The target is a UPF0033 domain-containing protein from Pyrobaculum.

Target sequence: MSEAVLDEVRRVYVLDLRGYVCPYPQLATVRAMRKLPKGSVLEVITDNPPSCENVPAVARREGGLVEGVYEVERGVWKIVIRV

Starting binder: SPSRRYISAREIRDELAADLARAFREFVRENRDSESPARARASFKSRLSEILGDDEEAIERLVGPSDQPFAEMERRLRRFFRQMGAEEYFDFNQ

Co-folded model of the target and the binder:
Amino acid sequence: MSEAVLDEVRRVYVLDLRGYVCPYPQLATVRAMRKLPKGSVLEVITDNPPSCENVPAVARREGGLVEGVYEVERGVWKIVIRV
Amino acid sequence: SPSRRYISAREIRDELAADLARAFREFVRENRDSESPARARASFKSRLSEILGDDEEAIERLVGPSDQPFAEMERRLRRFFRQMGAEEYFDFNQ
Repeated sequence: MSEAVLDEVRRVYVLDLRGYVCPYPQLATVRAMRKLPKGSVLEVITDNPPSCENVPAVARREGGLVEGVYEVERGVWKIVIRV
Repeated sequence: SPSRRYISAREIRDELAADLARAFREFVRENRDSESPARARASFKSRLSEILGDDEEAIERLVGPSDQPFAEMERRLRRFFRQMGAEEYFDFNQ
């Protein structure tokens, strides 16, 4: 696989949604996924606990693969989505 | 290593706000002009699904039951935009 193809597949986009509460985090995630290239990675950052369930749910419904939900600080989570 | 690119949450908010406000203004016009209010409401729900990604729970939370009065839809949407800090995108005084 060429380096150029690997760089495209490895592209990571960060959507920082700290400070937002339901239903905005999942709505923003869907909108972001629709703007991004297929195969890219979207990292959603949230400090809203319900988003840890709601964002994965809408991401899967939108056809994405949720690779994980990680607590990166106390009360802050990173949700990793393959678009 | 691949670079990370940041997506602006505020820009997405503004885009959603503009799209939802436009959809609601179109609904208001169609509801006023249509011989079939049920069709105007169905068309509005379809536009919301396109904007919001077929999240029926979120749509119901934002606009309420499909048979609610128009004024209640407006109140729910304005409240949502106020909560997002985007009320200025929502102008229904026409």

Nothing here is measured in a lab: all structures and binding effects are computational predictions.

Problem: Relative to the starting design, our first parent, is the L62I/F80L mutant predicted to bind more tightly or more loosely?

Solution: Neither; modelled affinity roughly matches the parent, which stays. Binder position 62, in helix 3, makes no lasting contact either way. In helix 4, the smaller L80 keeps the target's P23 but loses its L27, apparently at little cost.

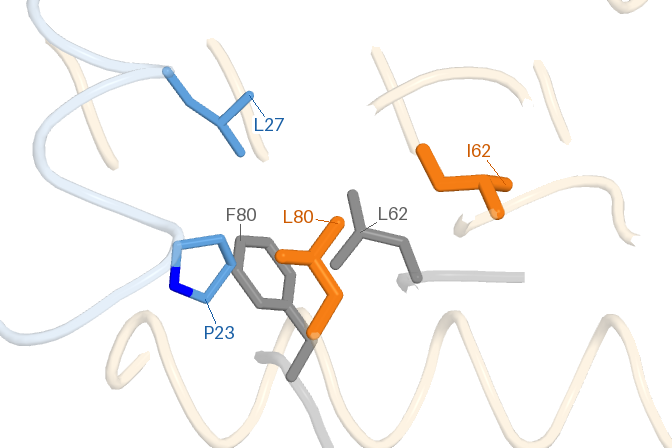
F80L and L62I beside target P23 and L27, with old side chains gray, new ones orange and target residues blue. Only one of the repeated predictions is pictured each time, with dashes for its possible hydrogen bonds; the text follows the consensus of the predictions, so the two can differ.

Problem: Would I12K with L16D hurt the binder's predicted grip?

Solution: Yes, badly, and no reliable bound structure emerges. In the parent's helix 1, I12 nestles among target L15, A28, R31 and A32, while L16 meets Y24, L27 and R31. Burying charges on this largely greasy surface is probably too costly.

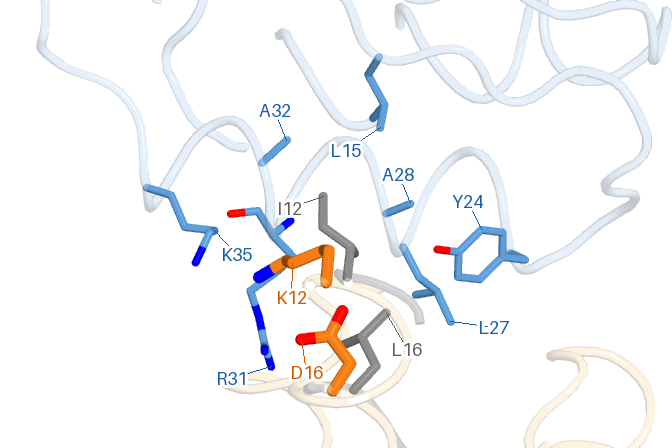
I12K and L16D laid onto the parent's pose, near target Y24, L27, A28 and A32.

Problem: In the model, does R5Q with E15L favour binding or disfavour it?

Solution: It disfavours it. On the binder's strand, Q5 replaces a like-charge encounter with target R11 with a hydrogen bond. But in helix 1, leucine cannot keep E15's salt bridges to target R31 and K35, which may outweigh that gain.

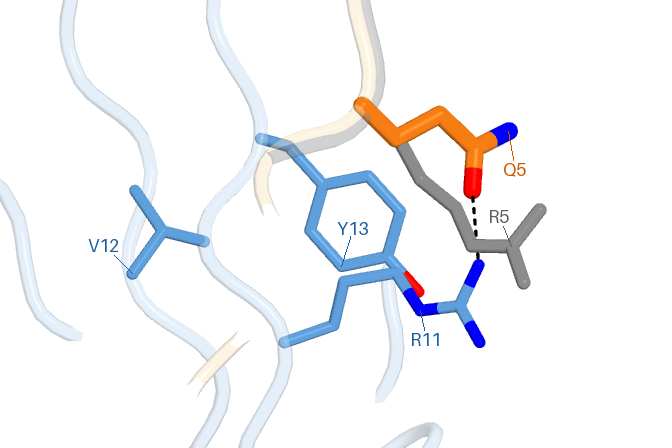
R5Q with target R11, V12 and Y13.

Problem: Is the S3F/I12Y mutant expected to be a tighter or a looser binder?

Solution: Looser. F3, in the opening loop, leans on target R11 and forms a backbone hydrogen bond with V12. Y12 reaches target K35 but leaves L15 and A28, suggesting the ring is too bulky for isoleucine's niche.

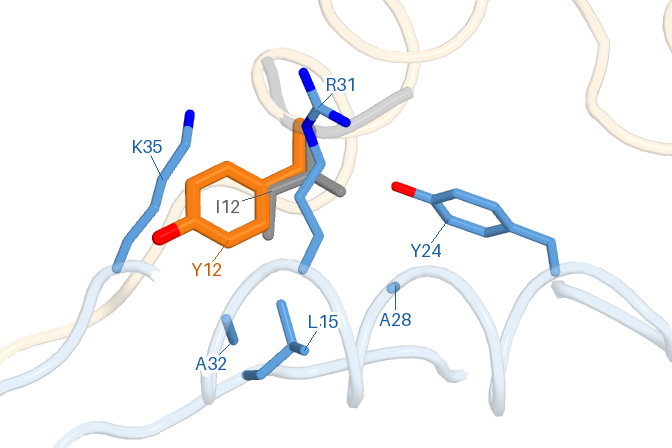
I12Y among target L15, A28, R31, A32 and K35.

Problem: Would I12Q with R61Q weaken the modelled hold on the target?

Solution: Yes. Polar Q12 retains only target A32, and Q61 in helix 3 merely grazes P23, where the arginine rests. Binder E15 also loses its bridge to target R31. Either change could be responsible.

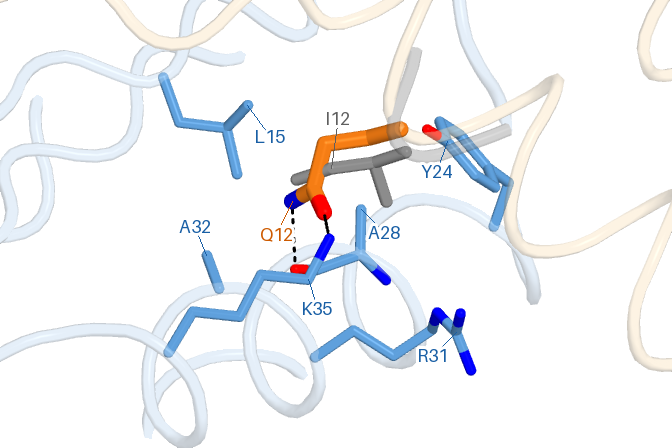
I12Q among target L15, A28, R31 and A32.

Problem: Do the predictions favour A9H with E15Y, or disfavour it?

Solution: They strongly disfavour it. H9, in helix 1, adds contacts with target L17 and Y20 and another hydrogen bond to Y24. Y15, however, forfeits the bridges to target R31 and K35, and binder R13 loses its hydrogen bond to Y24. Lost charge pairing and crowding may both contribute.

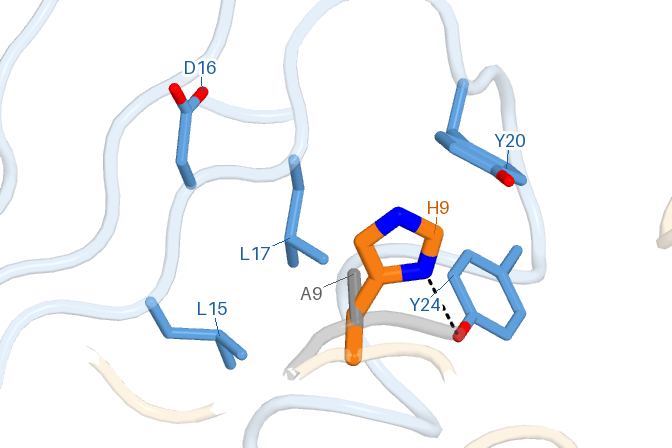
A9H near target L17, Y20 and Y24.

Problem: Next to the parent, is I7Q/E15R predicted to be tighter or looser?

Solution: Far looser, with no dependable docking arrangement. The parent's I7, just past the strand, tucks against target Y13, L15 and L36, a poor home for a polar amide. R15 would also face the target's positive R31 and K35, plausibly turning attraction into repulsion.

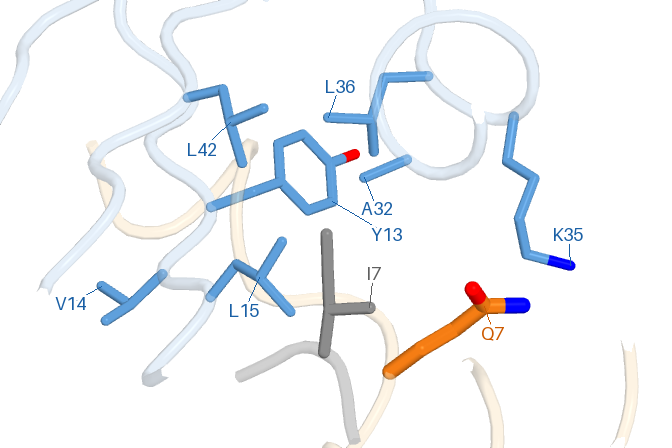
I7Q laid onto the parent's pose, near target Y13, L15 and L36.

Problem: Would L52V with M84I hurt the computed grip?

Solution: No, it would improve it, and this mutant becomes the parent. V52 in helix 2 keeps target L27, while I84 in helix 4 touches Y20 as well as Y24. Binder L62 now reaches target P23 and L27, and binder F80 gains Y24. Together, the branched side chains seem to let the helices settle closer.

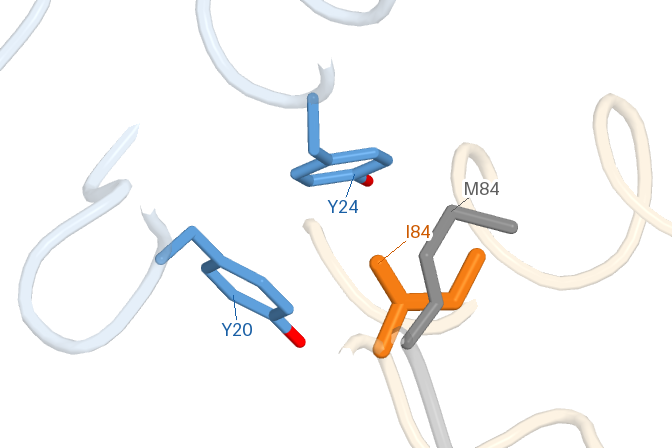
M84I against target Y20 and Y24.

Problem: Does A9I with A58F favour or disfavour predicted binding?

Solution: It disfavours it. Both alanines only brush the target, whereas I9 engages its L15, L17, Y20 and Y24, and F58 in helix 3 covers P23 and L27. Yet binder R61 and L62 leave P23, and binder D55 loses its salt bridge to the target's R61. The added bulk may displace its neighbours.

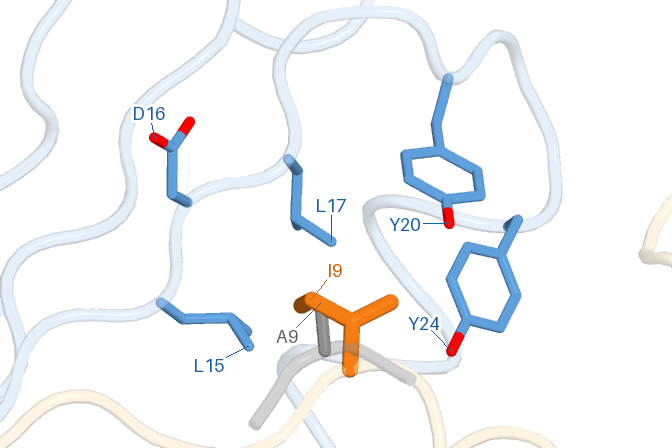
A9I among target L15, L17, Y20 and Y24.

Problem: Does the model make R4I/A58E a tighter or a looser binder?

Solution: Looser. The strand's R4 lies across target V12 and V14 and pairs with E43; isoleucine loses the pairing and most of that contact. E58 reaches target Q26 and V58, but binder R61 and L62 again leave P23, hinting that position 58 has little room.

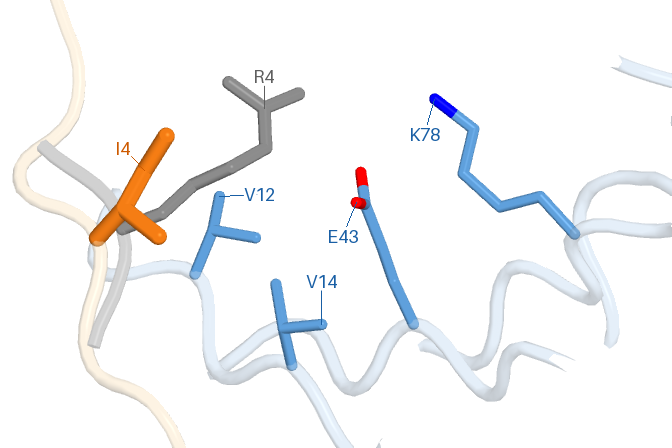
R4I near target V12, V14, E43 and K78.

Problem: Would V52A with D55N be expected to loosen the binder's hold?

Solution: No, it should hold steady, and the parent stays. A52 only skims target L27. In the following loop, N55 trades a bridge to target R61 for contact with V58, while the binder's own R61 gains target C22. These shifts may cancel.

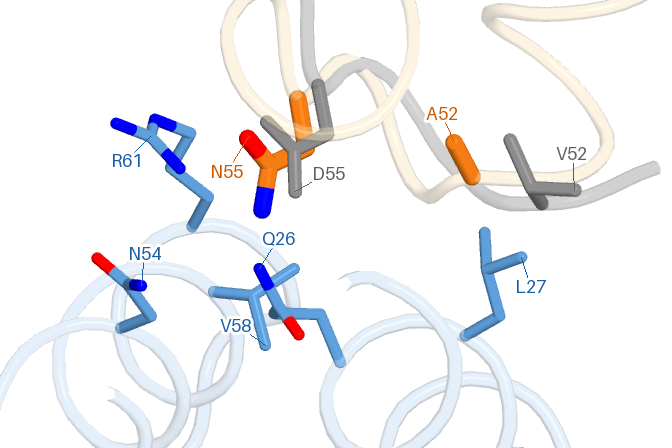
D55N and V52A near target L27, V58 and R61.

Problem: Is Y6R with R41I predicted to favour binding or disfavour it?

Solution: It favours it, giving a new parent. On the strand, Y6 rests on target V14, whereas R6 hardly reaches V14 or D16. Position 41 in helix 2 has no lasting target contact either way, and binder L62 loses target P23. The contacts do not explain the gain.

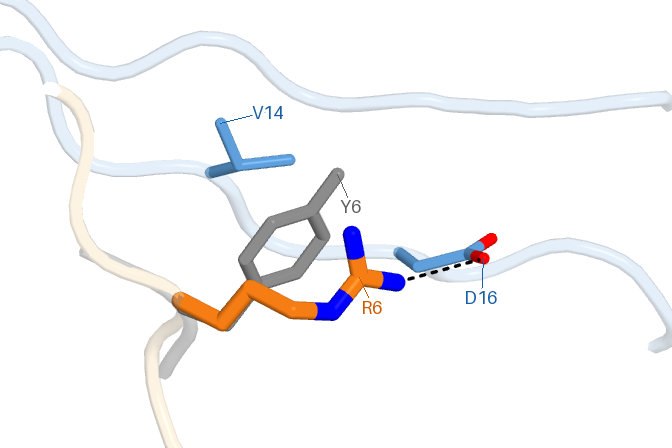
Y6R near target V14 and D16.

Problem: Is the R5L/I12V mutant modelled as tighter or looser than this parent?

Solution: Neither, so the parent stays. L5 sheds both a bridge to target E8 and the like-charge contact with R11, while keeping Y13 and the backbone bonds to V12 and V14. V12 of the binder loses target A32 but holds A28, R31 and K35. A compact, branched hydrophobe seems sufficient there.

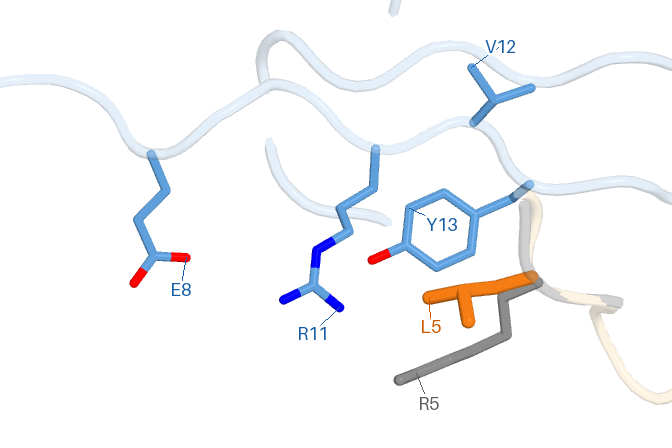
R5L with target E8, R11, V12 and Y13.

Problem: Would I7T with I84E damage the predicted grip?

Solution: Yes, severely. T7 keeps target L15 and the backbone bond to V14, but loses Y13 and L36. E84 still meets target Y20 and Y24, now putting a charge against their rings. Both changes probably cost hydrophobic burial.

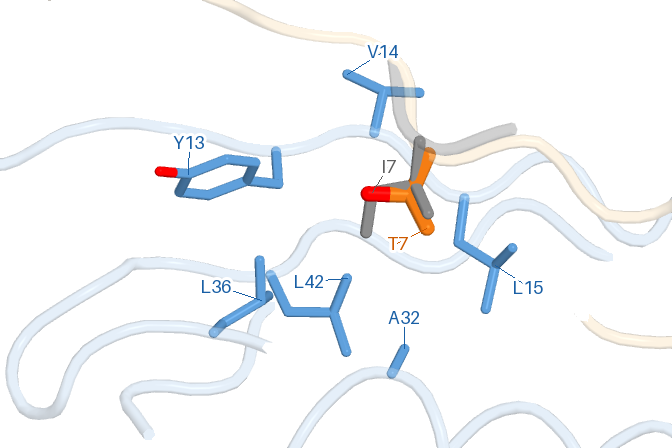
I7T near target Y13, V14, L15 and L36.

Problem: By the calculations, does F80M with I84D favour or disfavour binding?

Solution: It disfavours it. M80 keeps target P23 but gives up Y24 and L27, and the short, charged D84 lets go of both tyrosines. Since the earlier F80L mutant is tolerated, position 84 is the likelier cause, though neither change is tested alone.

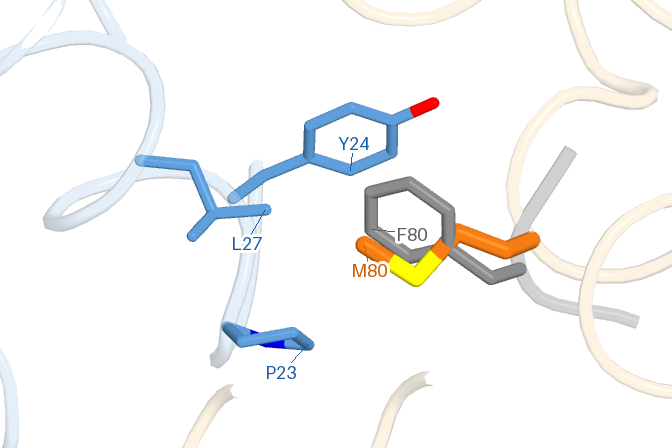
F80M near target P23, Y24 and L27.

Problem: Should we expect D19P/L62K to bind more tightly or more loosely?

Solution: Much more loosely. P19 abandons the salt bridge to target R31 and, lacking a backbone NH, may distort helix 1; binder L16 also loses target Y24. K62 touches target P23 and L27, but brings a charge to a nonpolar patch.

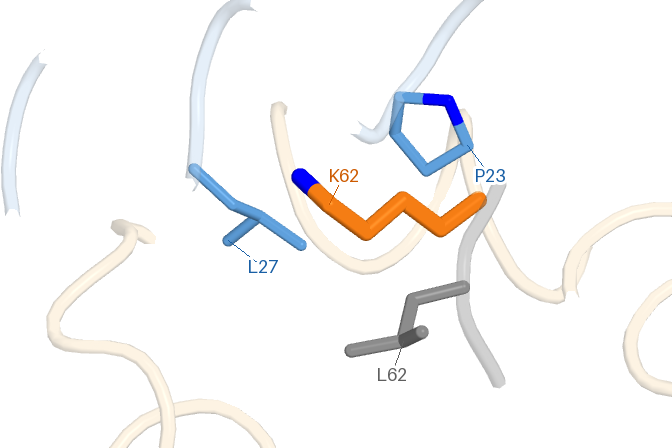
L62K beside target P23 and L27.

Problem: Would P2Q with D54I hurt the modelled hold?

Solution: Yes, it would weaken it. Position 2 stays clear of the target either way. In the loop after helix 2, I54 swaps a backbone hydrogen bond with target R61 for contacts with Q26 and L27. Binder I12, L16 and D55 each lose contact with part of the target, suggesting a less favourable seating.

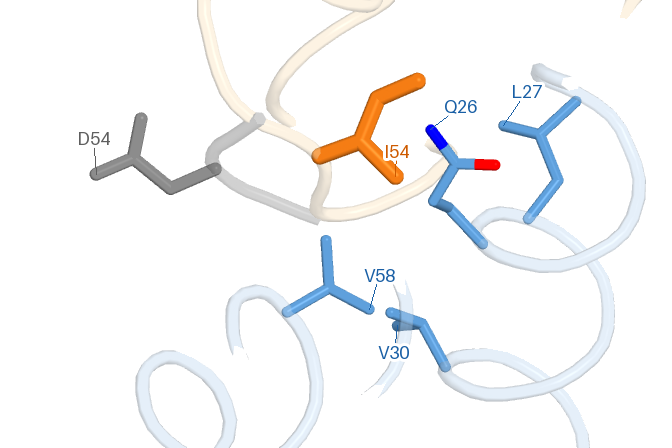
D54I near target Q26, L27, V30 and V58.

The best design overall carries Y6R, R41I, L52V and M84I. It is predicted to bind better than the start, with a confidently modelled interface.

Final binder: SPSRRRISAREIRDELAADLARAFREFVRENRDSESPARAIASFKSRLSEIVGDDEEAIERLVGPSDQPFAEMERRLRRFFRQIGAEEYFDFNQ

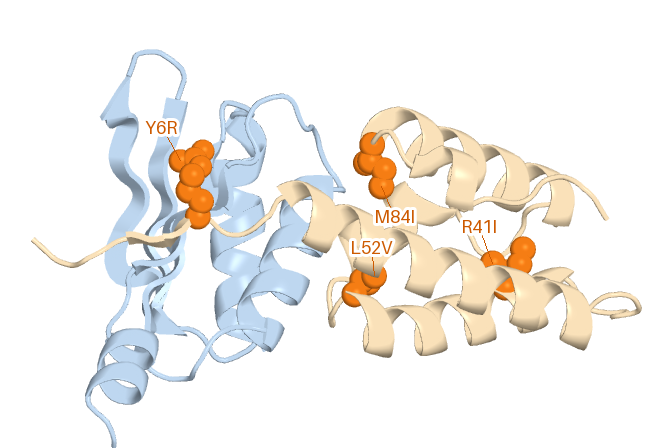
The final complex, with the target pale blue, the binder pale orange and side chains that differ from the start as orange spheres.

So what does this target want? Because the changes come in pairs, individual roles remain inferences, but the predictions favour a binder strand hydrogen-bonded to target V12 and V14, with R4 reaching E43. They favour nonpolar side chains at the centre: binder I7 against target Y13, L15 and L36, isoleucine or valine at 12 against A28 and R31, and L16 over Y24 and L27. Binder V52, L62, F80 and I84 complete the cover of target Y20, P23, Y24 and L27, with some latitude at 52, 62 and 80.

At the rim, the predictions favour acidic E15 and D19 facing target K35 and R31, and keeping D54 in its loop. They argue against polar or charged residues at binder positions 7, 12 and 16, acids at 84, lysine at 62, proline at 19, a large ring at 12, and extra bulk at 9 and 58, even where that bulk adds contacts.